Q: The target is a DUF2007 domain-containing protein from Bacteroidota, with this sequence: MQKDWVLIYTTTNNNSAQIVKSVLGSEGINAVVVNKRDSMNLHLNNASVELYVKSNDAIKAVNIINKNEL

The starting antibody Fv, numbered sequentially along each chain, is: VH: EVQLLESGGGLVQPGGSLRLSCAASGFTVRSYFMSWVRQAPGKGLEWVSSILPQSTYTYYADSVKGRFTISRDNSKNTLYLQMNSLRAEDTAVYYCARGKDNGSTPFKRLDVWGQGTTVTVSS VL: QAVLTQPASLSASPGASASLTCTLRSGISVSLQVIYWYQQKPGSPPQYLLRYDSDSNKQQGSGVPSRFSGSKDASANAGILLISGLQSEDEADYYCMILDLNSIVFGGGTKLTVL

A model of the two together, with the target as the first chain:
Amino acid sequence: MQKDWVLIYTTTNNNSAQIVKSVLGSEGINAVVVNKRDSMNLHLNNASVELYVKSNDAIKAVNIINKNEL
Amino acid sequence: EVQLLESGGGLVQPGGSLRLSCAASGFTVRSYFMSWVRQAPGKGLEWVSSILPQSTYTYYADSVKGRFTISRDNSKNTLYLQMNSLRAEDTAVYYCARGKDNGSTPFKRLDVWGQGTTVTVSS
Amino acid sequence: QAVLTQPASLSASPGASASLTCTLRSGISVSLQVIYWYQQKPGSPPQYLLRYDSDSNKQQGSGVPSRFSGSKDASANAGILLISGLQSEDEADYYCMILDLNSIVFGGGTKLTVL
């Protein structure tokens, strides 16, 4: 449900998003990847890959990302 | 050499507007997490706003939300802070700052700071 | 309700040590946070000093003397900046900082006086 999901990571590199998702998963946090680079707007400089987590996990997820320098 | 140079501060009446500029050299502002941090006279540091490399991702402190707008012009390598509906409590030195790497969410530590520009809101 | 609380001032003698605390409010555990420290001298912008998560995950800022170090006191829910061998040039304001989901949060700052 989109109202329960919070953006916690953006990148232009899908591999980076998958690594972050994997690290969060190892800590019991479910992250959903939304790859906006698959859109018809790939020629735009602002194309991105986004990670969302449940609002309850958001602070922990950010802390894990920060600790791992991702 | 990486440098940030703020400008556009001054004396303004309550309810007025100002636009601050931050000219960057030695790196491309488009590629970096960029922030504005302010410091009221004799007070501590207060984060104001940040913008990610994807310019549609902007963030604001609750105290300025709806009144301030962060933006950048990549062709001029310049970061901006548009300040509207200014209040006396917005009086501060405003610093432009760059994040540690060409990062994204979550936020990064601030590693390069400008010298600041002073905004005084007084009737 | 402040997220990070620092004492407003601290005094210490040259050659002594100063221990600057940064207490996180209830509900935010210091064990989960990376604590960043900044120094600000009068008339100048802040300068990054170091960050501390654990002894195995810490980083000294470029050119920052080793007499500056970080730690945590879990029982007090606090980050700590230790400055040993105090010099007069260490007289400054010191801010702790954490990175939150959608914001950057600074402590109120500690004015360190070296007498």

A: All the structures and binding outcomes discussed here are computed predictions, not measurements.

Q: Does aspartate in place of VL Leu32 make the binder stick better to the target?

A: No, it makes predicted binding worse. The leucine, in CDR-L1, hydrogen-bonds through its backbone to target Asn63. The variant cannot be placed on the target reliably, so its contacts are unknown. One possibility is that a charged group is costly to bring this close to the target's helix.

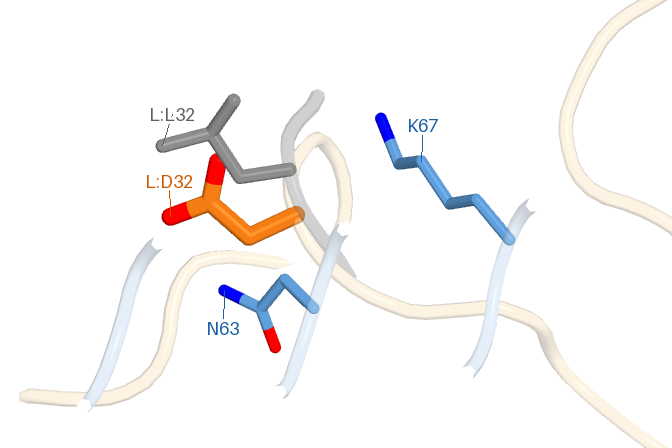
Aspartate in place of VL Leu32 near target Asn63 and Lys67, with the old side chain gray, the new one orange and target residues blue. Throughout, dashed lines are the polar contacts of just the one model drawn; the text follows the consensus of the predictions, so the two can differ.

Q: Which direction does affinity move with aspartate in place of VL Gln33?

A: Downward, by prediction, so the starting design remains the reference for comparison. This CDR-L1 glutamine hydrogen-bonds to target Asn63. Aspartate is shorter and its charged side chain cannot donate a hydrogen bond, which may matter, but there is no dependable structure of the variant to confirm it.

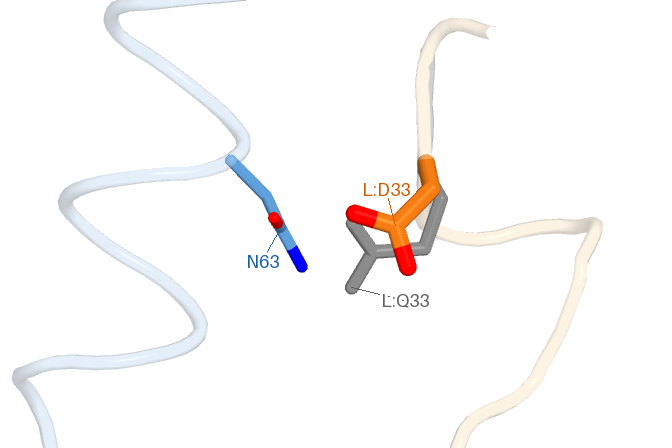
Aspartate in place of VL Gln33, with target Asn63.

Q: Judge the variant with alanine in place of VL Asp100: does binding drop?

A: No, predicted binding climbs, and this becomes the reference. Both residues only graze target Val62 from CDR-L3. Elsewhere, VH Thr105 gains a backbone-to-backbone hydrogen bond with target Thr10, while VH Tyr57 loses its packing with that threonine and VL Leu101 with target Ile8. The benefit may come from the new bond or from removing a charge beside a nonpolar surface.

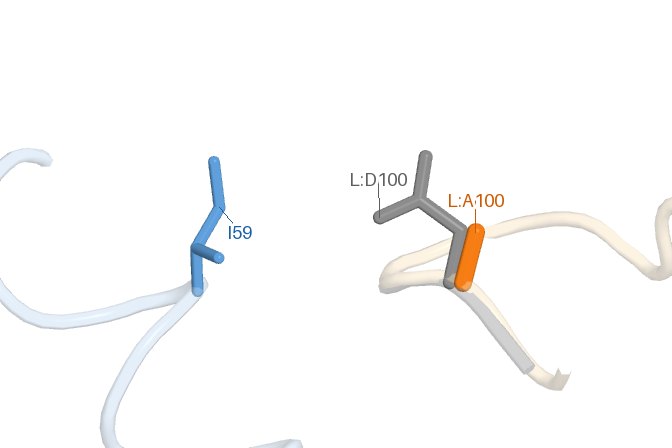
Alanine in place of VL Asp100, with target Ile59.

Q: Does the variant with proline in place of VL Leu32 lose affinity?

A: No, it gains predicted affinity, and the proline joins the alanine in the reference. The leucine by now only brushes target Asn63 and Lys67, whereas proline rests against Asn63, although VH Thr105 stops packing against target Tyr9. The compact, uncharged ring plausibly steadies CDR-L1 against the helix without the cost of stripping water from an aspartate.

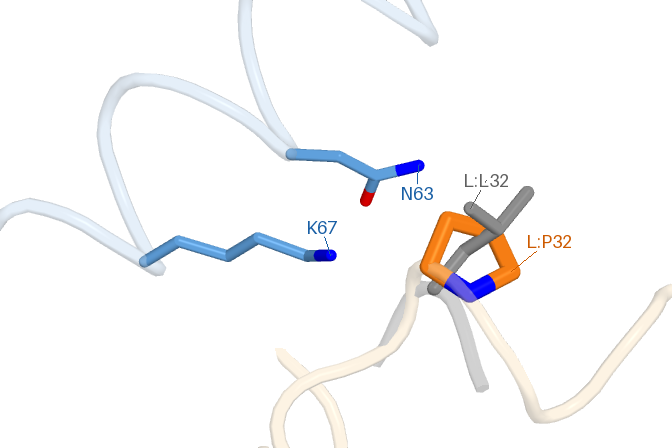
Proline in place of VL Leu32, with target Asn63 and Lys67.

Q: Does threonine in place of VH Pro106 make the binder hold on better?

A: Yes, it improves modelled binding and is carried into the reference. The proline, in CDR-H3, lies against target Tyr9 and Ile65, while threonine only skims Ile8 and Tyr9, so local packing does not explain the gain. However, neighbouring VH Thr105 adds a hydrogen bond from its backbone to target Thr10. Releasing the proline's constraint may let the loop align better with that strand.

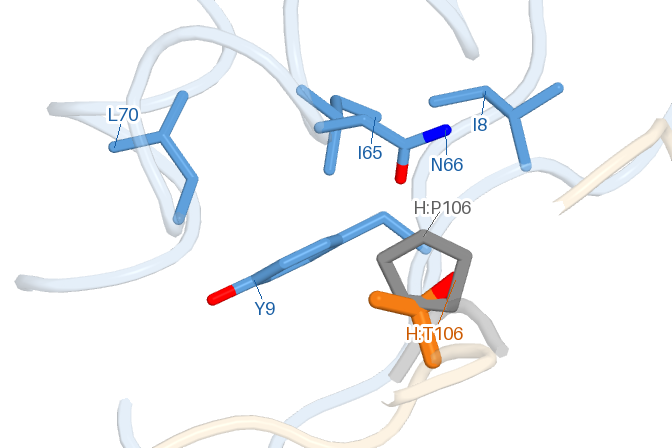
Threonine in place of VH Pro106, with target Ile8, Tyr9, Ile65, Asn66 and Leu70.

Q: Which way does affinity go with serine in place of VL Asp53?

A: Sharply downward in the prediction. The aspartate, in CDR-L2, lies against target Lys67 and forms a salt bridge with it, but serine hardly reaches the lysine. VH Thr105 also loses a backbone hydrogen bond to target Thr10, and VL Leu101 shifts from target Ala58 to Ile8. A short, neutral side chain seems unable to hold the lysine.

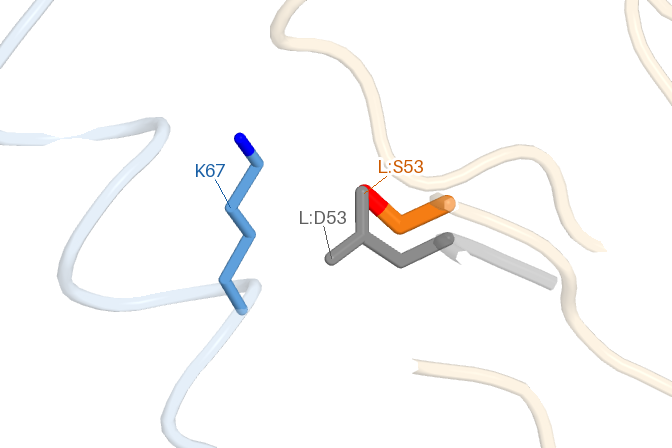
Serine in place of VL Asp53, with target Lys67.

Q: Consider isoleucine in place of VH Thr105: does binding drop?

A: Yes, it is predicted to drop. The threonine ties CDR-H3 to target Thr10 through backbone hydrogen bonds. Isoleucine sits against target Thr10 and Thr11, but those bonds disappear. A bulkier, wholly nonpolar side chain probably nudges the backbone out of position, and the added packing does not appear to compensate.

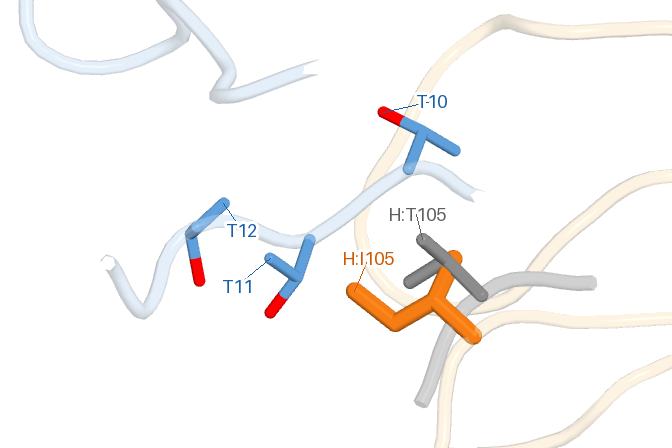
Isoleucine in place of VH Thr105, with target Thr10, Thr11 and Thr12.

Q: Does the variant with asparagine in place of VL Arg51 lose affinity?

A: Yes, the computed loss is large. Although it belongs to the framework, the arginine presses against target Glu69 and forms a salt bridge with it. Asparagine makes no lasting contact with the target. VL Gln59 picks up a hydrogen bond to the glutamate, but that neutral partner seems a poor replacement for a long, positive side chain.

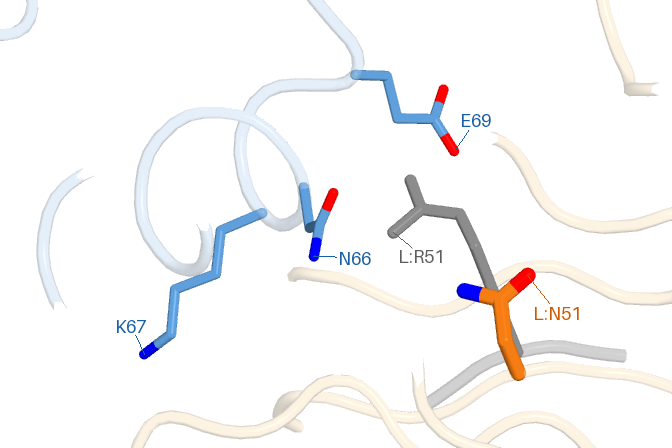
Asparagine in place of VL Arg51, with target Asn66, Lys67 and Glu69.

Q: Does leucine in place of VH Tyr59 make the binder stick better?

A: No, it makes predicted binding far worse. This CDR-H2 tyrosine has only a glancing contact with target Leu7, and leucine keeps no consistent contact. Beyond that position, VH Tyr57 loses its hydrogen bond to target Glu50, and VH Thr105 loses a backbone bond to target Thr10. The aromatic ring may therefore brace the residues that engage the target's strands.

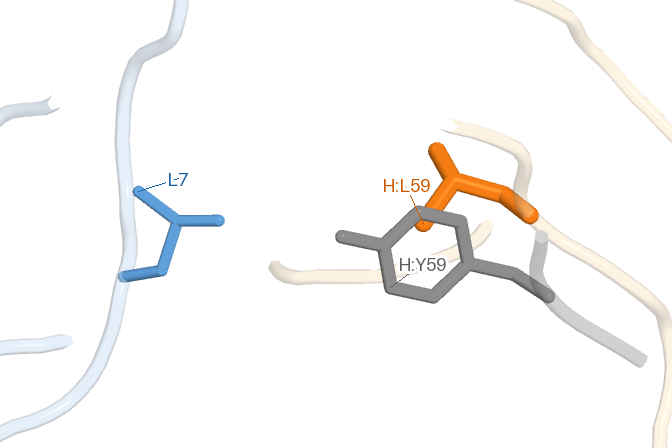
Leucine in place of VH Tyr59, with target Leu7.

Q: Where does affinity move with leucine in place of VH Gln54?

A: Essentially nowhere; predicted affinity stays put, and the reference keeps its glutamine. That CDR-H2 residue leans on target Thr12, whereas leucine makes a backbone-to-backbone hydrogen bond with target Ala47. One loop contact is apparently traded for another of similar worth.

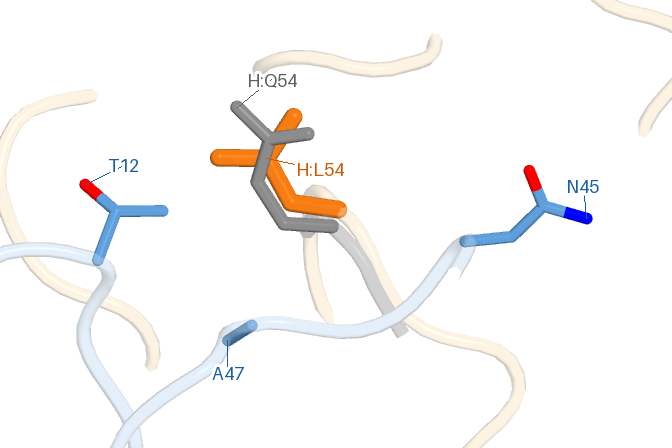
Leucine in place of VH Gln54, with target Thr12, Asn45 and Ala47.

Q: Judge glutamine in place of VH Thr105: does binding fall?

A: No, modelled binding holds steady, and the reference is unchanged. The backbone-to-backbone bond with target Thr10 goes, but glutamine keeps the other backbone bond, hydrogen-bonds through its side chain to Thr10 and the backbone of target Thr11, and packs against both. Unlike isoleucine, it offers polar replacements for what it loses, which may explain the tolerance.

Elsewhere, VH Asn102 gains a hydrogen bond to the backbone of target Glu69, and VL Gln33 gains one to target Asn63. In exchange, VH Gln54 loses its packing with target Thr12, VL Leu101 its packing with target Ala58, and VH Lys108 its bond to target Leu70.

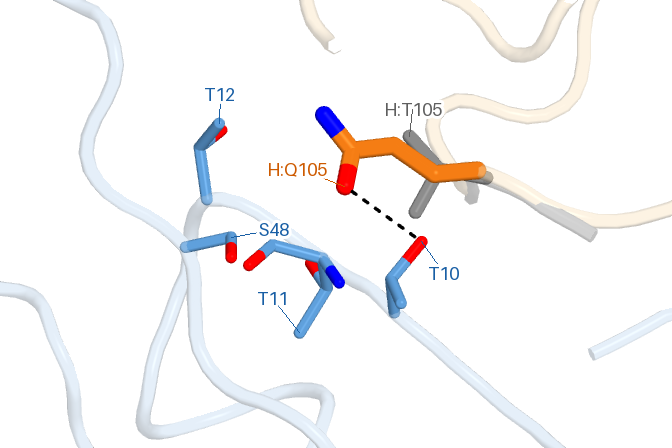
Glutamine in place of VH Thr105, with target Thr10, Thr11, Thr12 and Ser48.

Q: Is affinity lost with tyrosine in place of VL Asp53?

A: No, predicted affinity is preserved, though aspartate stays in the reference. The salt bridge to target Lys67 gives way to a hydrogen bond, and the tyrosine still lies against the lysine. Set beside the serine variant, this suggests that negative charge is optional here, provided the side chain can both contact the lysine and give it a polar partner.

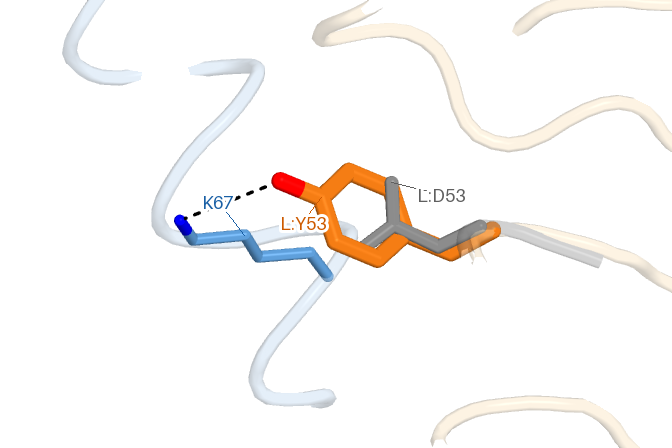
Tyrosine in place of VL Asp53, with target Lys67.

Q: Does isoleucine in place of VH Leu52 tighten the binder's grip?

A: No, computed binding stays roughly where it is, and the substitution is not kept. Both residues just graze target Thr10 from CDR-H2. They are alike in size and both nonpolar, so moving the branch point probably matters little at so light a contact.

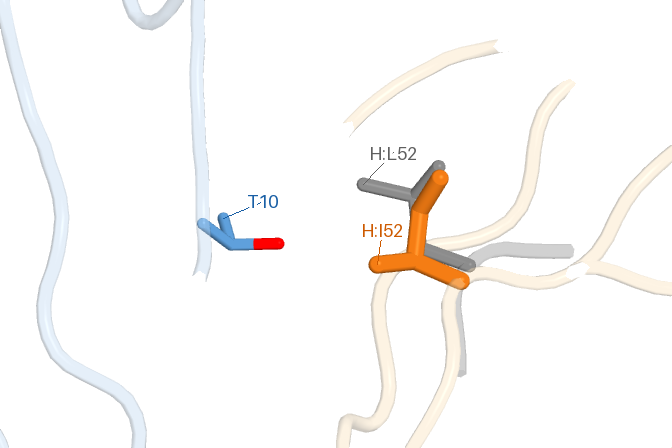
Isoleucine in place of VH Leu52, with target Thr10.

Q: Which direction does affinity take with valine in place of VH Lys108?

A: Steeply downward, according to the prediction. The lysine reaches from CDR-H3 to hydrogen-bond with the backbone of Leu70, the last residue in the target sequence. Valine's short, nonpolar side chain cannot make that bond. This is a plausible cause, but the variant has no trustworthy bound structure, so a change in loop shape is also possible.

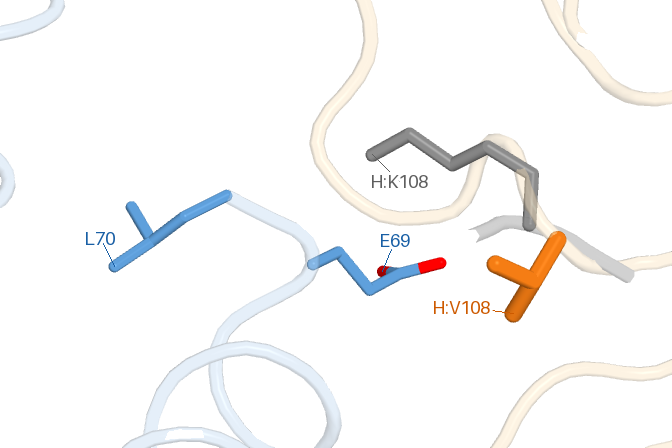
Valine in place of VH Lys108, overlaid on the reference's pose, with target Glu69 and Leu70.

Q: Take phenylalanine in place of VL Leu101: does binding drop?

A: Yes, predicted binding drops a long way. Both side chains reach from CDR-L3 to the nonpolar patch of target Val6, Ala58 and Val62. Yet VL Pro32 loses its packing with target Asn63, and backbone hydrogen bonds disappear from VL Leu99 to target Asn66 and from VH Thr105 to target Thr10. The larger, rigid ring may act as a wedge, keeping its own contacts while disturbing others.

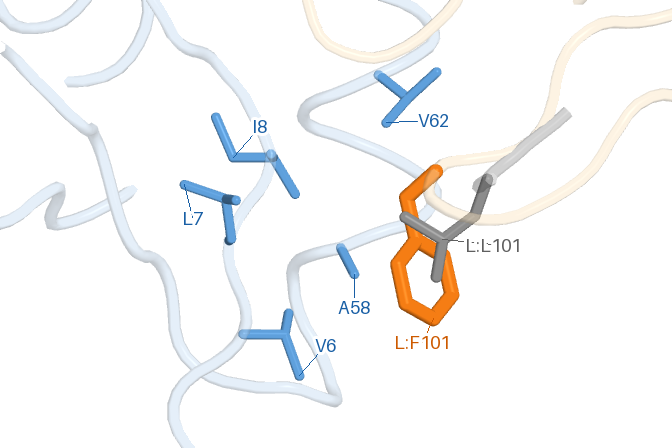
Phenylalanine in place of VL Leu101, with target Val6, Leu7, Ile8, Ala58 and Val62.

Q: Does the variant with threonine in place of VH Ser104 lose affinity?

A: No, affinity is expected to be preserved, and the reference retains serine. This CDR-H3 serine brushes target Tyr9 and Thr10, while threonine brushes Tyr9 and Leu70. There seems to be room for the extra methyl group, but little for it to grip.

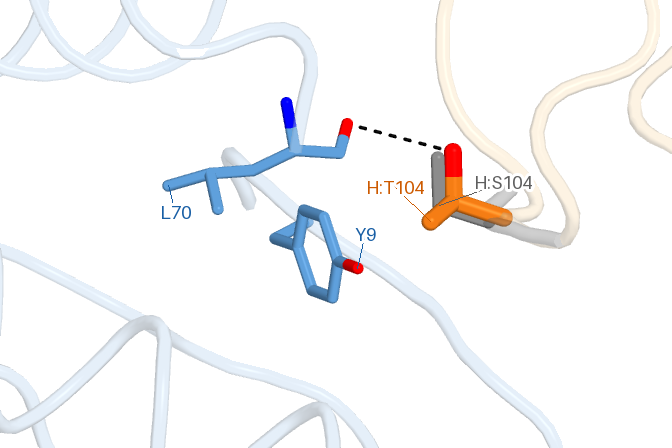
Threonine in place of VH Ser104, with target Tyr9 and Leu70.

Q: Does glutamate in place of VH Ser55 make the binder stick better?

A: No, predicted binding stays about the same, and the reference stands. The serine, in CDR-H2, only skims target Ser48, and glutamate finds no steady partner on the target. Its charge probably remains in water, where it costs and contributes little.

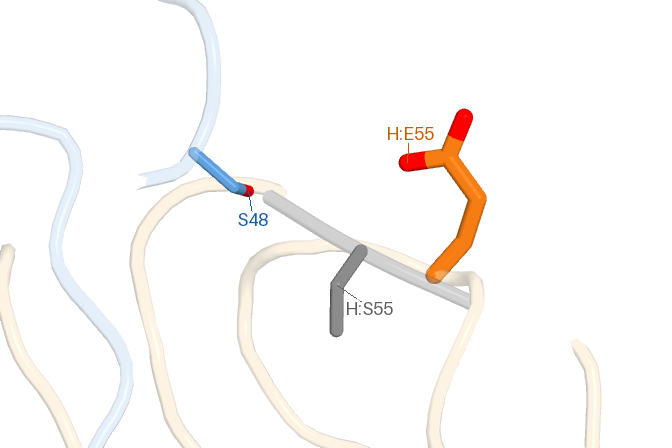
Glutamate in place of VH Ser55, with target Ser48.

Q: Which design comes out best overall?

A: The one combining alanine in place of VL Asp100, proline in place of VL Leu32 and threonine in place of VH Pro106. It is predicted to bind far better than the starting design, with moderate confidence in its modelled interface.

Its sequence is: VH: EVQLLESGGGLVQPGGSLRLSCAASGFTVRSYFMSWVRQAPGKGLEWVSSILPQSTYTYYADSVKGRFTISRDNSKNTLYLQMNSLRAEDTAVYYCARGKDNGSTTFKRLDVWGQGTTVTVSS VL: QAVLTQPASLSASPGASASLTCTLRSGISVSPQVIYWYQQKPGSPPQYLLRYDSDSNKQQGSGVPSRFSGSKDASANAGILLISGLQSEDEADYYCMILALNSIVFGGGTKLTVL

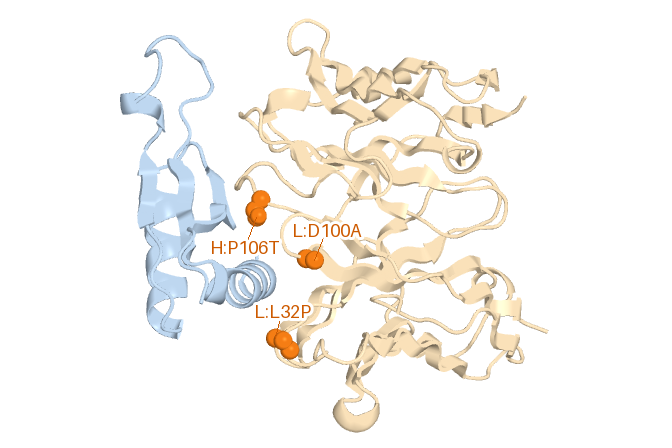
The whole final complex, with the target pale blue, the binder pale orange and the side chains that differ from the start as orange spheres.

Q: What does this target want from a binder?

A: The predictions favor polar partners for the end of the target's sequence. These are a long, positive side chain at VL 51 for target Glu69, aspartate or tyrosine at VL 53 for target Lys67, and lysine at VH 108 for the backbone of target Leu70. Along the target's helix, they favor proline at VL 32 against Asn63, a small, neutral residue at VL 100, and leucine at VL 101 where Ala58 and Val62 meet the strand residue Val6.

On the strands, they favor hydrogen bonds to target Thr10 from threonine or glutamine at VH 105, with threonine rather than proline at VH 106. VH Tyr57 bonds to target Glu50, apparently supported by VH Tyr59, while VH 52, 54, 55 and 104 each tolerate the one substitution tried.

The predictions argue against aspartate at VL 32 or 33, isoleucine at VH 105, leucine at VH 59 and aromatic bulk at VL 101. They also strongly disfavor short, neutral replacements that let go of target Lys67, Glu69 or Leu70.